Edits to a nanobody against a betaproteobacterial MEKHLA domain

Target, a MEKHLA domain-containing protein or one domain of it: MQLPAAEFLLRQSALICSSYAHWTGRQLLQGEMGDIVHRLFEADFAVLSHDTRPEPVFNYANRAAMRLFGMNWDEITRLPSRHSAEPMLQEERAGFLERVAAYGYVDDYSGVRIARDGSKFMIVNATVWNLVDGDGMYYGQAALIPQWRRL

Starting nanobody: QVQLQESGGGLVMTGGSLRLSCAVSGRTDIVKTVAWFRQAPGKEREFVSGMRWKDGDTYSADSVKDRFTISRDKTKNTVYLQMNSLKPEDTAVYYCAAARAAFDLERLSPGLMAYWGQGTQVTVSS

Co-folded model of the target and the binder:
Amino acid sequence: MQLPAAEFLLRQSALICSSYAHWTGRQLLQGEMGDIVHRLFEADFAVLSHDTRPEPVFNYANRAAMRLFGMNWDEITRLPSRHSAEPMLQEERAGFLERVAAYGYVDDYSGVRIARDGSKFMIVNATVWNLVDGDGMYYGQAALIPQWRRL
Amino acid sequence: QVQLQESGGGLVMTGGSLRLSCAVSGRTDIVKTVAWFRQAPGKEREFVSGMRWKDGDTYSADSVKDRFTISRDKTKNTVYLQMNSLKPEDTAVYYCAAARAAFDLERLSPGLMAYWGQGTQVTVSS
């Protein structure tokens, strides 16, 4: 049985926001947290998250992220996250994983991403963080993309 | 912020038993997963057994699941690995490791661990 979209969006939006604050000490959405589903979805910055499968698949993207990748919700939530990005160098990937393990997040991340039509763009000053609930249970990762440049 | 100290390694005959201990100290409130890994000479570190701290759920690799048991003493912040029916193939340095999230125990890997102990040698002789 599939969870209703409204329930998932509420849980996932809360998880994204609370995990961001937990790891970074900063707020993803400023001000009161009323209607976080709408506020996150319509934010000026792109946000995505993926699940915990061995090959993770995106399970959330806000409007800015869908526009950035040129995909609708159904398309992006069927996309394995590794298919949206150029591979990192082996040493660079090891350093990234070490920082996420130690700190729960990485700031100032840049990299090349691939949109639906095959066009490439550079994400700039991105943040990646682990999604955890109040008990520390891991639910995947999220990314905040505040800037990008078309390539 | 979190220190892990292993003890209990040593030399044991095939078929024997050992109990390894891992004392967890420092910021123990941020530890969500504790696991044992091992590394034999010339091989990569491999997962042995792990535990989610909150609920006590455990998982052990297929090669050891009938012989090794992970457990803990909450009052001492200590995790144990009881190793029974030891084989020469179990010879390795055993490491205790901890993570800051409660991961799926079936997919634990060294890259998910934030803290490591120094390791303790286990040698199983014939």

The site combines the target's helical W23, L97, A101, A102 and Y103, strand residues N130 and V132, and loop residues T52, P54 and D135 to Y138. Numbering is sequential along each chain, not an antibody scheme. All structures and outcomes here are computed, not measured.

In the binder's CDR3, A102 makes backbone hydrogen bonds with target G136 and Y138 and touches M137, while F103 rests against Y138. Binder R100 lies on target W23 and hydrogen-bonds to the target A102 backbone, and R107 does likewise with P54 and T52. From CDR1, K32 meets target G136. From CDR2, R52 meets M137 and K54 forms a salt bridge with D135. Edits are always to the binder, and the parent is the best design so far.

The binder bearing F103I/R107Q/L112V is predicted to fall far below the parent. These CDR3 edits remove the ring on target Y138 and the charge beside T52, and shorten a leucine near target A101. The model finds no reliable placement, and the three effects cannot be separated.

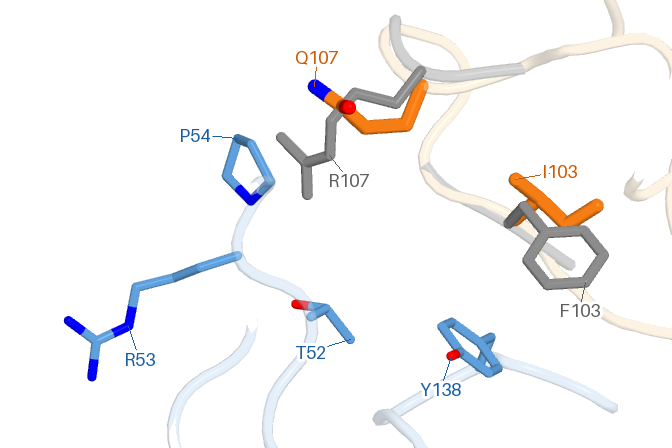
R107Q and F103I, overlaid on the parent's pose near target T52, P54 and Y138, with old side chains gray, new ones orange and target residues blue. Only one of the repeated predictions is pictured each time, with dashes for its possible hydrogen bonds; the description keeps to bonds found in a majority of the models.

R52Y/F103R/L112R appears in the model to impair binding severely. Tyrosine replaces the arginine on target M137, and charges replace hydrophobic groups beside target Y138 and A101. Those nonpolar surfaces may suit arginine poorly, but the docking is too uncertain to tell.

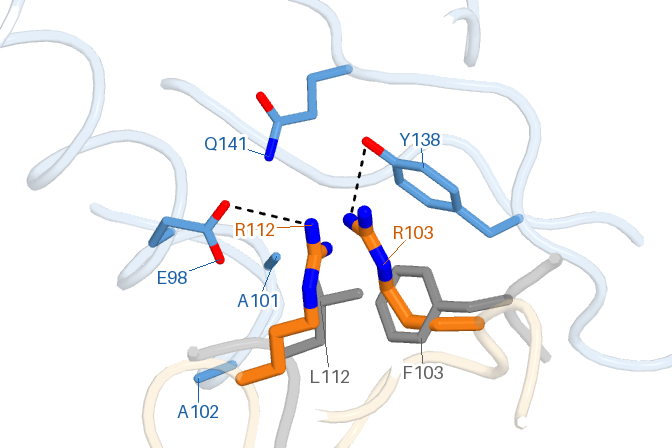
F103R and L112R near target E98, A101, A102 and Y138.

F103V/R107N greatly weakens predicted binding. Both side chains are shorter and may no longer reach target Y138, T52 and P54. No dependable complex emerges, this time with binder L112 intact.

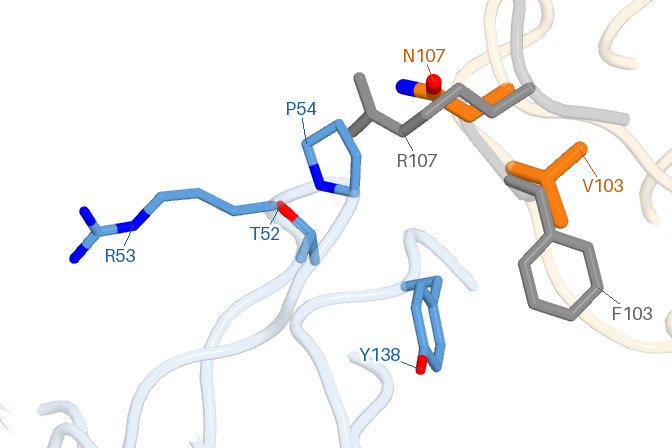
R107N and F103V, overlaid on the parent's pose near target T52, P54 and Y138.

Under D55N/F103Y, the modelled interface becomes weaker. The tyrosine keeps the ring on target Y138 and adds a hydrogen bond to N130, while CDR2 position 55 makes no lasting contact as either residue. The contacts do not explain the loss, though a hydroxyl can cost more to strip of water than its new bond repays.

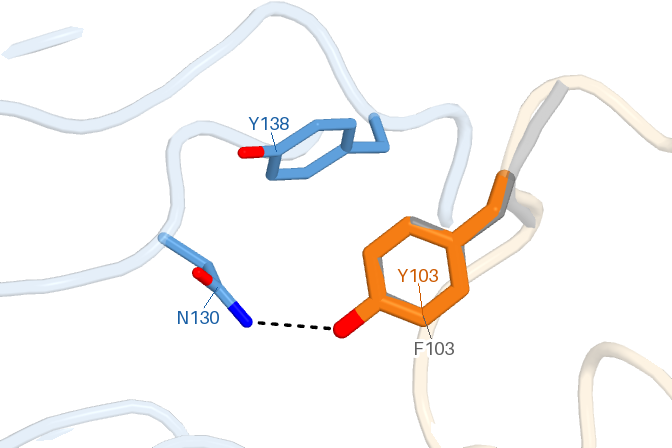
F103Y with target N130 and Y138.

With P110S, the binder is predicted to bind less tightly. Neither residue holds a contact with the target. Proline restricts the backbone, so it may help to hold CDR3 in shape.

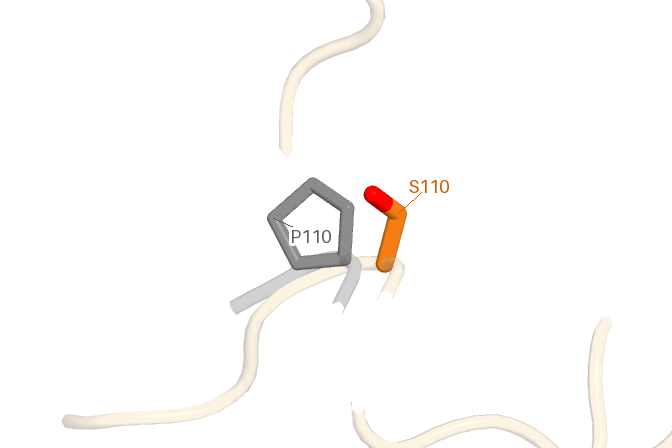
P110S, with no target residue close enough to draw.

The binder bearing A102Y/F103S does far worse than the parent in the prediction, and has no credible docked position. A large ring replaces the alanine whose backbone pairs with target G136 and Y138, and its neighbor loses the ring that covers Y138. Crowding, lost packing or both could be responsible.

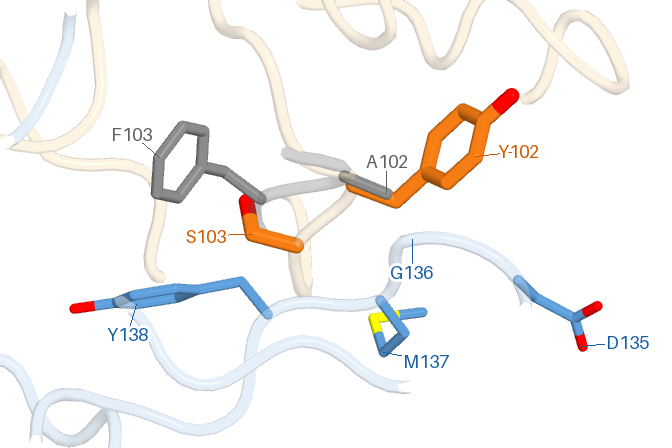
A102Y and F103S beside target D135 to Y138.

R100E/A102I appears to impair modelled binding badly. Binder I102 keeps the backbone pairing and touches target G136 as well as M137. E100, however, only grazes W23 and loses the bond to the target A102 backbone, as expected of a carboxylate with no hydrogen to donate. Binder K32, R52 and K54 also lose their packing on the D135 to M137 stretch.

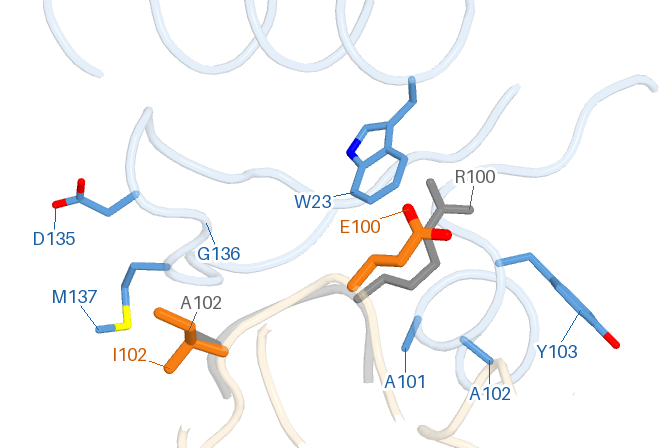
A102I and R100E near target W23, A102, G136 and M137.

R100Y alone sharply weakens predicted binding, leaving the binder's placement unresolved. Arginine can lie along the ring of target W23 while donating a hydrogen bond to the target A102 backbone. A rigid, neutral tyrosine probably cannot do both.

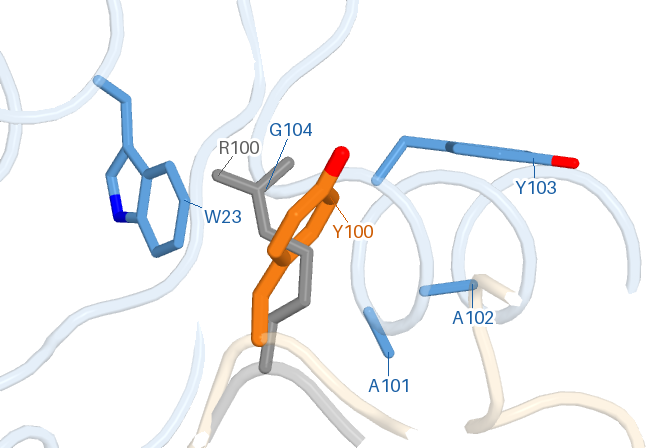
R100Y near target W23 and A101 to G104.

Under A101N/E106R/G111D, the computed interface becomes much weaker. Binder N101 brushes target W23 and N130 as well as the alanine's neighbors V132, G136 and Y138, without settling on any. D111 gains target L97, and position 106 stays out of contact. Binder R107 adds a bond to target T52 and A114 reaches target A101, but K32, R52 and K54 lose their packing. The larger residue at 101 may shift the binder, though it is not tested alone.

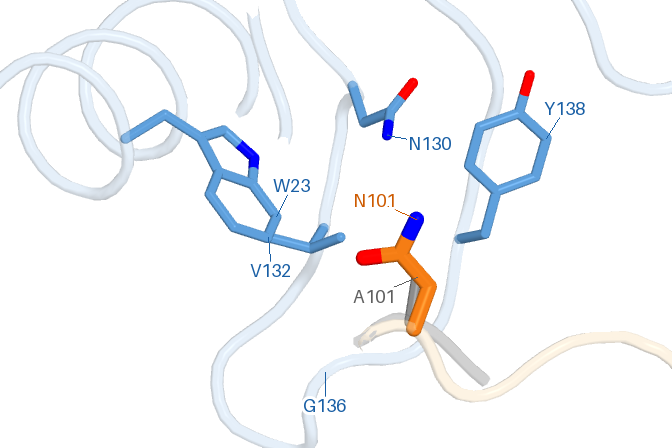
A101N among target W23, N130, V132, G136 and Y138.

With R52K, the binder is predicted to bind far less tightly. The arginine rests on target M137, whereas the lysine hardly reaches it. Charge is preserved, so the flat guanidinium group may matter more here than the charge it carries.

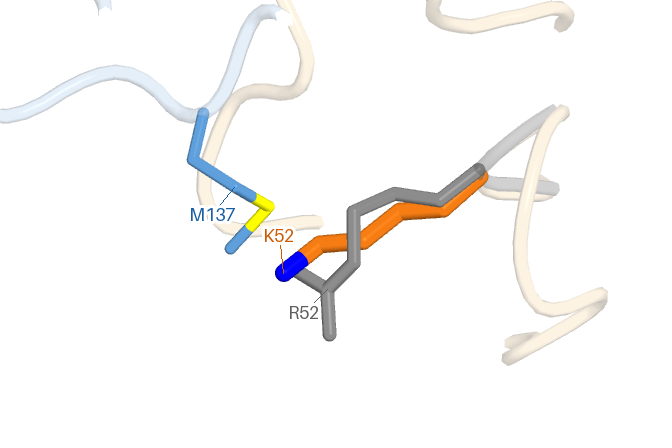
R52K beside target M137.

The binder bearing R100M/A102L/F103Y is predicted to underperform the parent by a wide margin. Methionine cannot supply the arginine's hydrogen bond, leucine adds bulk beside target M137, and tyrosine adds a hydroxyl near Y138. With no trustworthy arrangement to inspect, the cause stays open.

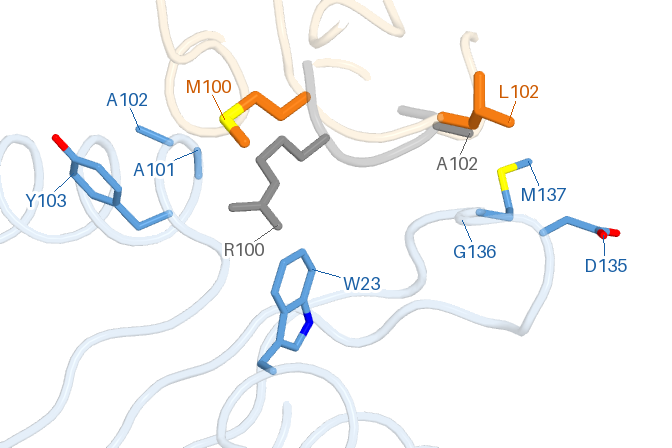
A102L and R100M near target W23, A102, G136 and M137.

R52T/A102I/R107K appears to leave modelled binding about unaffected, so the parent stays. The threonine gives up target M137, the lysine only skims target T52 and P54, and binder K32 and K54 lose their contacts, salt bridge included. Binder I102 again keeps the backbone bonds and covers G136 and M137. That may compensate, but the contacts do not fully explain the tie.

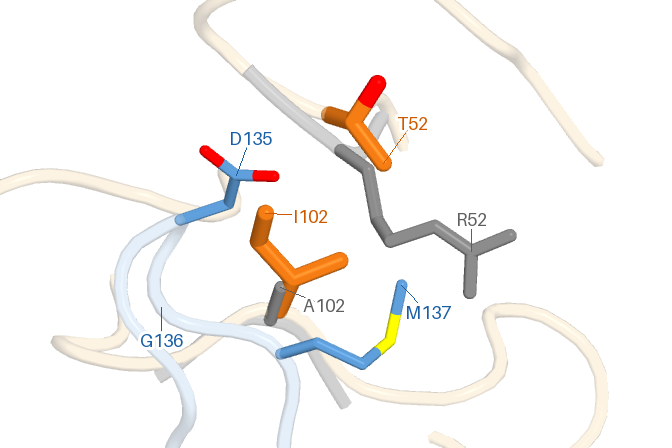
A102I and R52T beside target D135, G136 and M137.

R52H/D57K strengthens predicted binding and becomes the parent. Histidine keeps the contact with target M137, consistent with a flat group suiting that spot. Position 57, also in CDR2, reverses its charge with no stable contact before or after. Either edit could supply the gain.

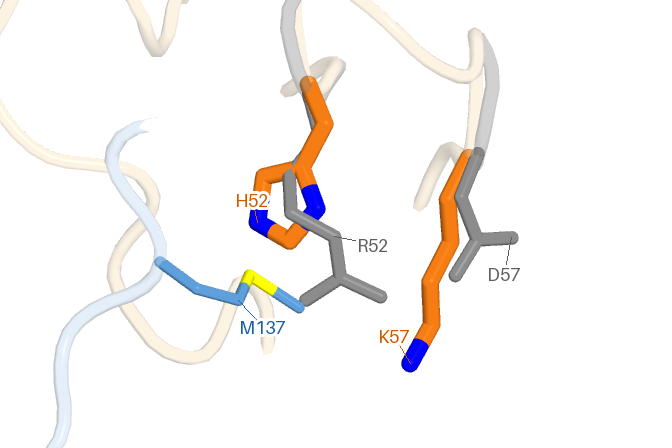
R52H and D57K, with target M137.

Under E106R, the modelled interface becomes stronger, and the edit is carried forward. This CDR3 position has no persistent target contact either way, so longer-range electrostatics or loop shape may be at work. The result suggests that E106R was not what hurt A101N/E106R/G111D, although the parent differs.

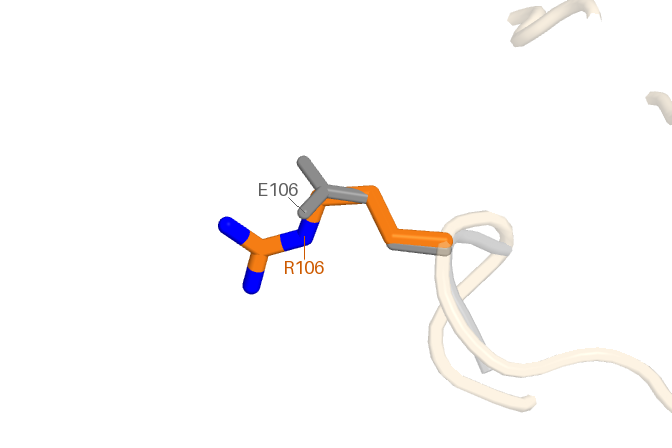
E106R, with no target residue close enough to draw.

With F103L/R107K/L112K, the binder is expected to bind much less tightly, and it docks in no convincing way. Leucine removes the aromatic partner of target Y138, and lysines arrive near target T52 and A101. R107K was part of the earlier tie, which points tentatively to the other two edits.

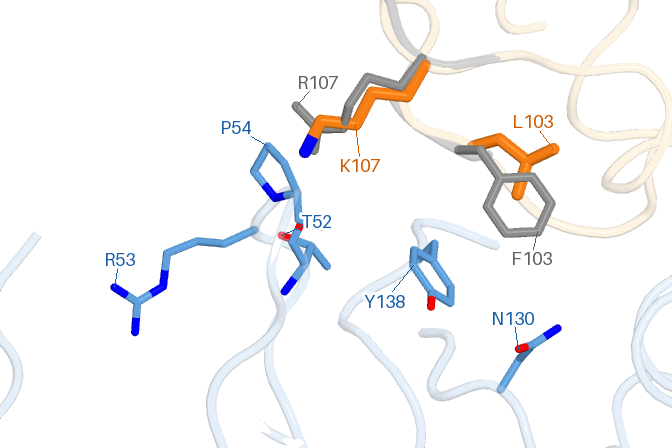
F103L and R107K, overlaid on the parent's pose near target T52, P54, N130 and Y138.

The binder bearing D55N/G111E/M113F outperforms the parent in the prediction and replaces it. Binder G111 only grazed target L97 and A101, whereas E111 lies against L97, presumably through its methylene groups. F113 touches target A101 as lightly as the methionine did, and N55 still has no steady partner. The unedited binder A114 now sits on target A101 and A102. Closer packing on this helix is a plausible reason, though no edit is isolated.

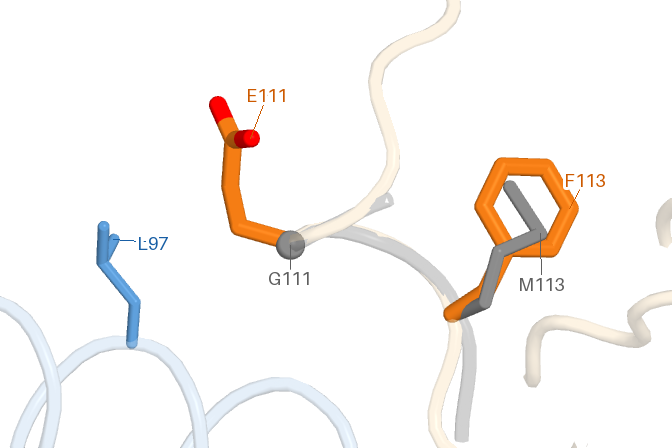
G111E and M113F, with target L97.

A114G/Y115Q appears in the model to impair binding, and is not kept. Without its methyl group, CDR3 position 114 scarcely touches target A101 and A102, and Q115 loses the tyrosine's light contact with target A102. Both edits take nonpolar surface away from the helix, which may explain the decline.

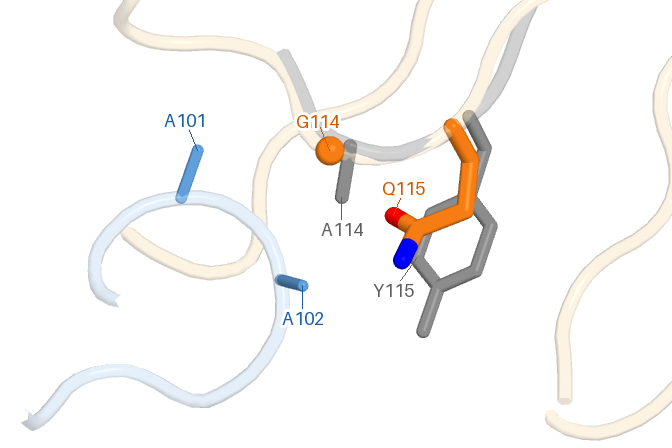
A114G and Y115Q beside target A101 and A102.

The best design overall carries R52H/D55N/D57K/E106R/G111E/M113F. It is predicted to bind far better than the start, with a confidently modelled interface.

Final sequence: QVQLQESGGGLVMTGGSLRLSCAVSGRTDIVKTVAWFRQAPGKEREFVSGMHWKNGKTYSADSVKDRFTISRDKTKNTVYLQMNSLKPEDTAVYYCAAARAAFDLRRLSPELFAYWGQGTQVTVSS

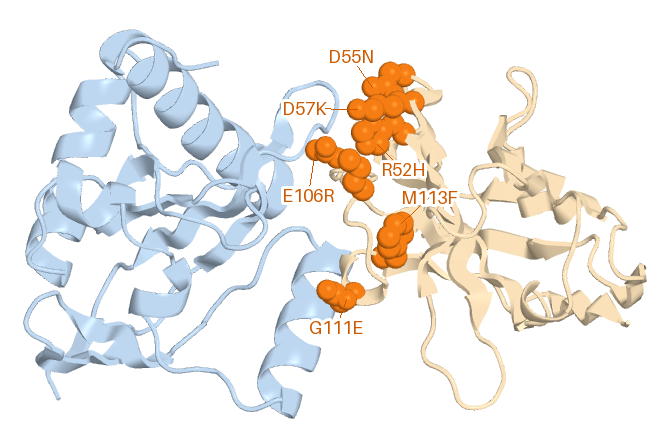
The final complex, with the target pale blue, the binder pale orange and the side chains that differ from the start as orange spheres.

For this target, the predictions favor a CDR3 that pairs its backbone at position 102 with target G136 and Y138, keeps R100 across W23 with a bond to the target A102 backbone, and sets F103 against Y138. Every design that changes R100 or F103 fares worse, although F103 is never edited alone. Alanine is the safest choice at binder 101 and 102, with isoleucine tolerated at 102 in one combination. Arginine at 107 holds target T52 and P54 more fully than lysine.

Around that core, the models favor histidine or arginine at binder 52 against target M137, K32 and K54 on G136 and D135, and aliphatic contact from E111 and A114 on the L97 to A102 helix. Away from the contacts, they favor P110 and arginine over glutamate at 106. They argue against tyrosine at 100, lysine at 52, serine at 110 and trimming 114 and 115 together, and they give no support to polar replacements at binder 101 or 103.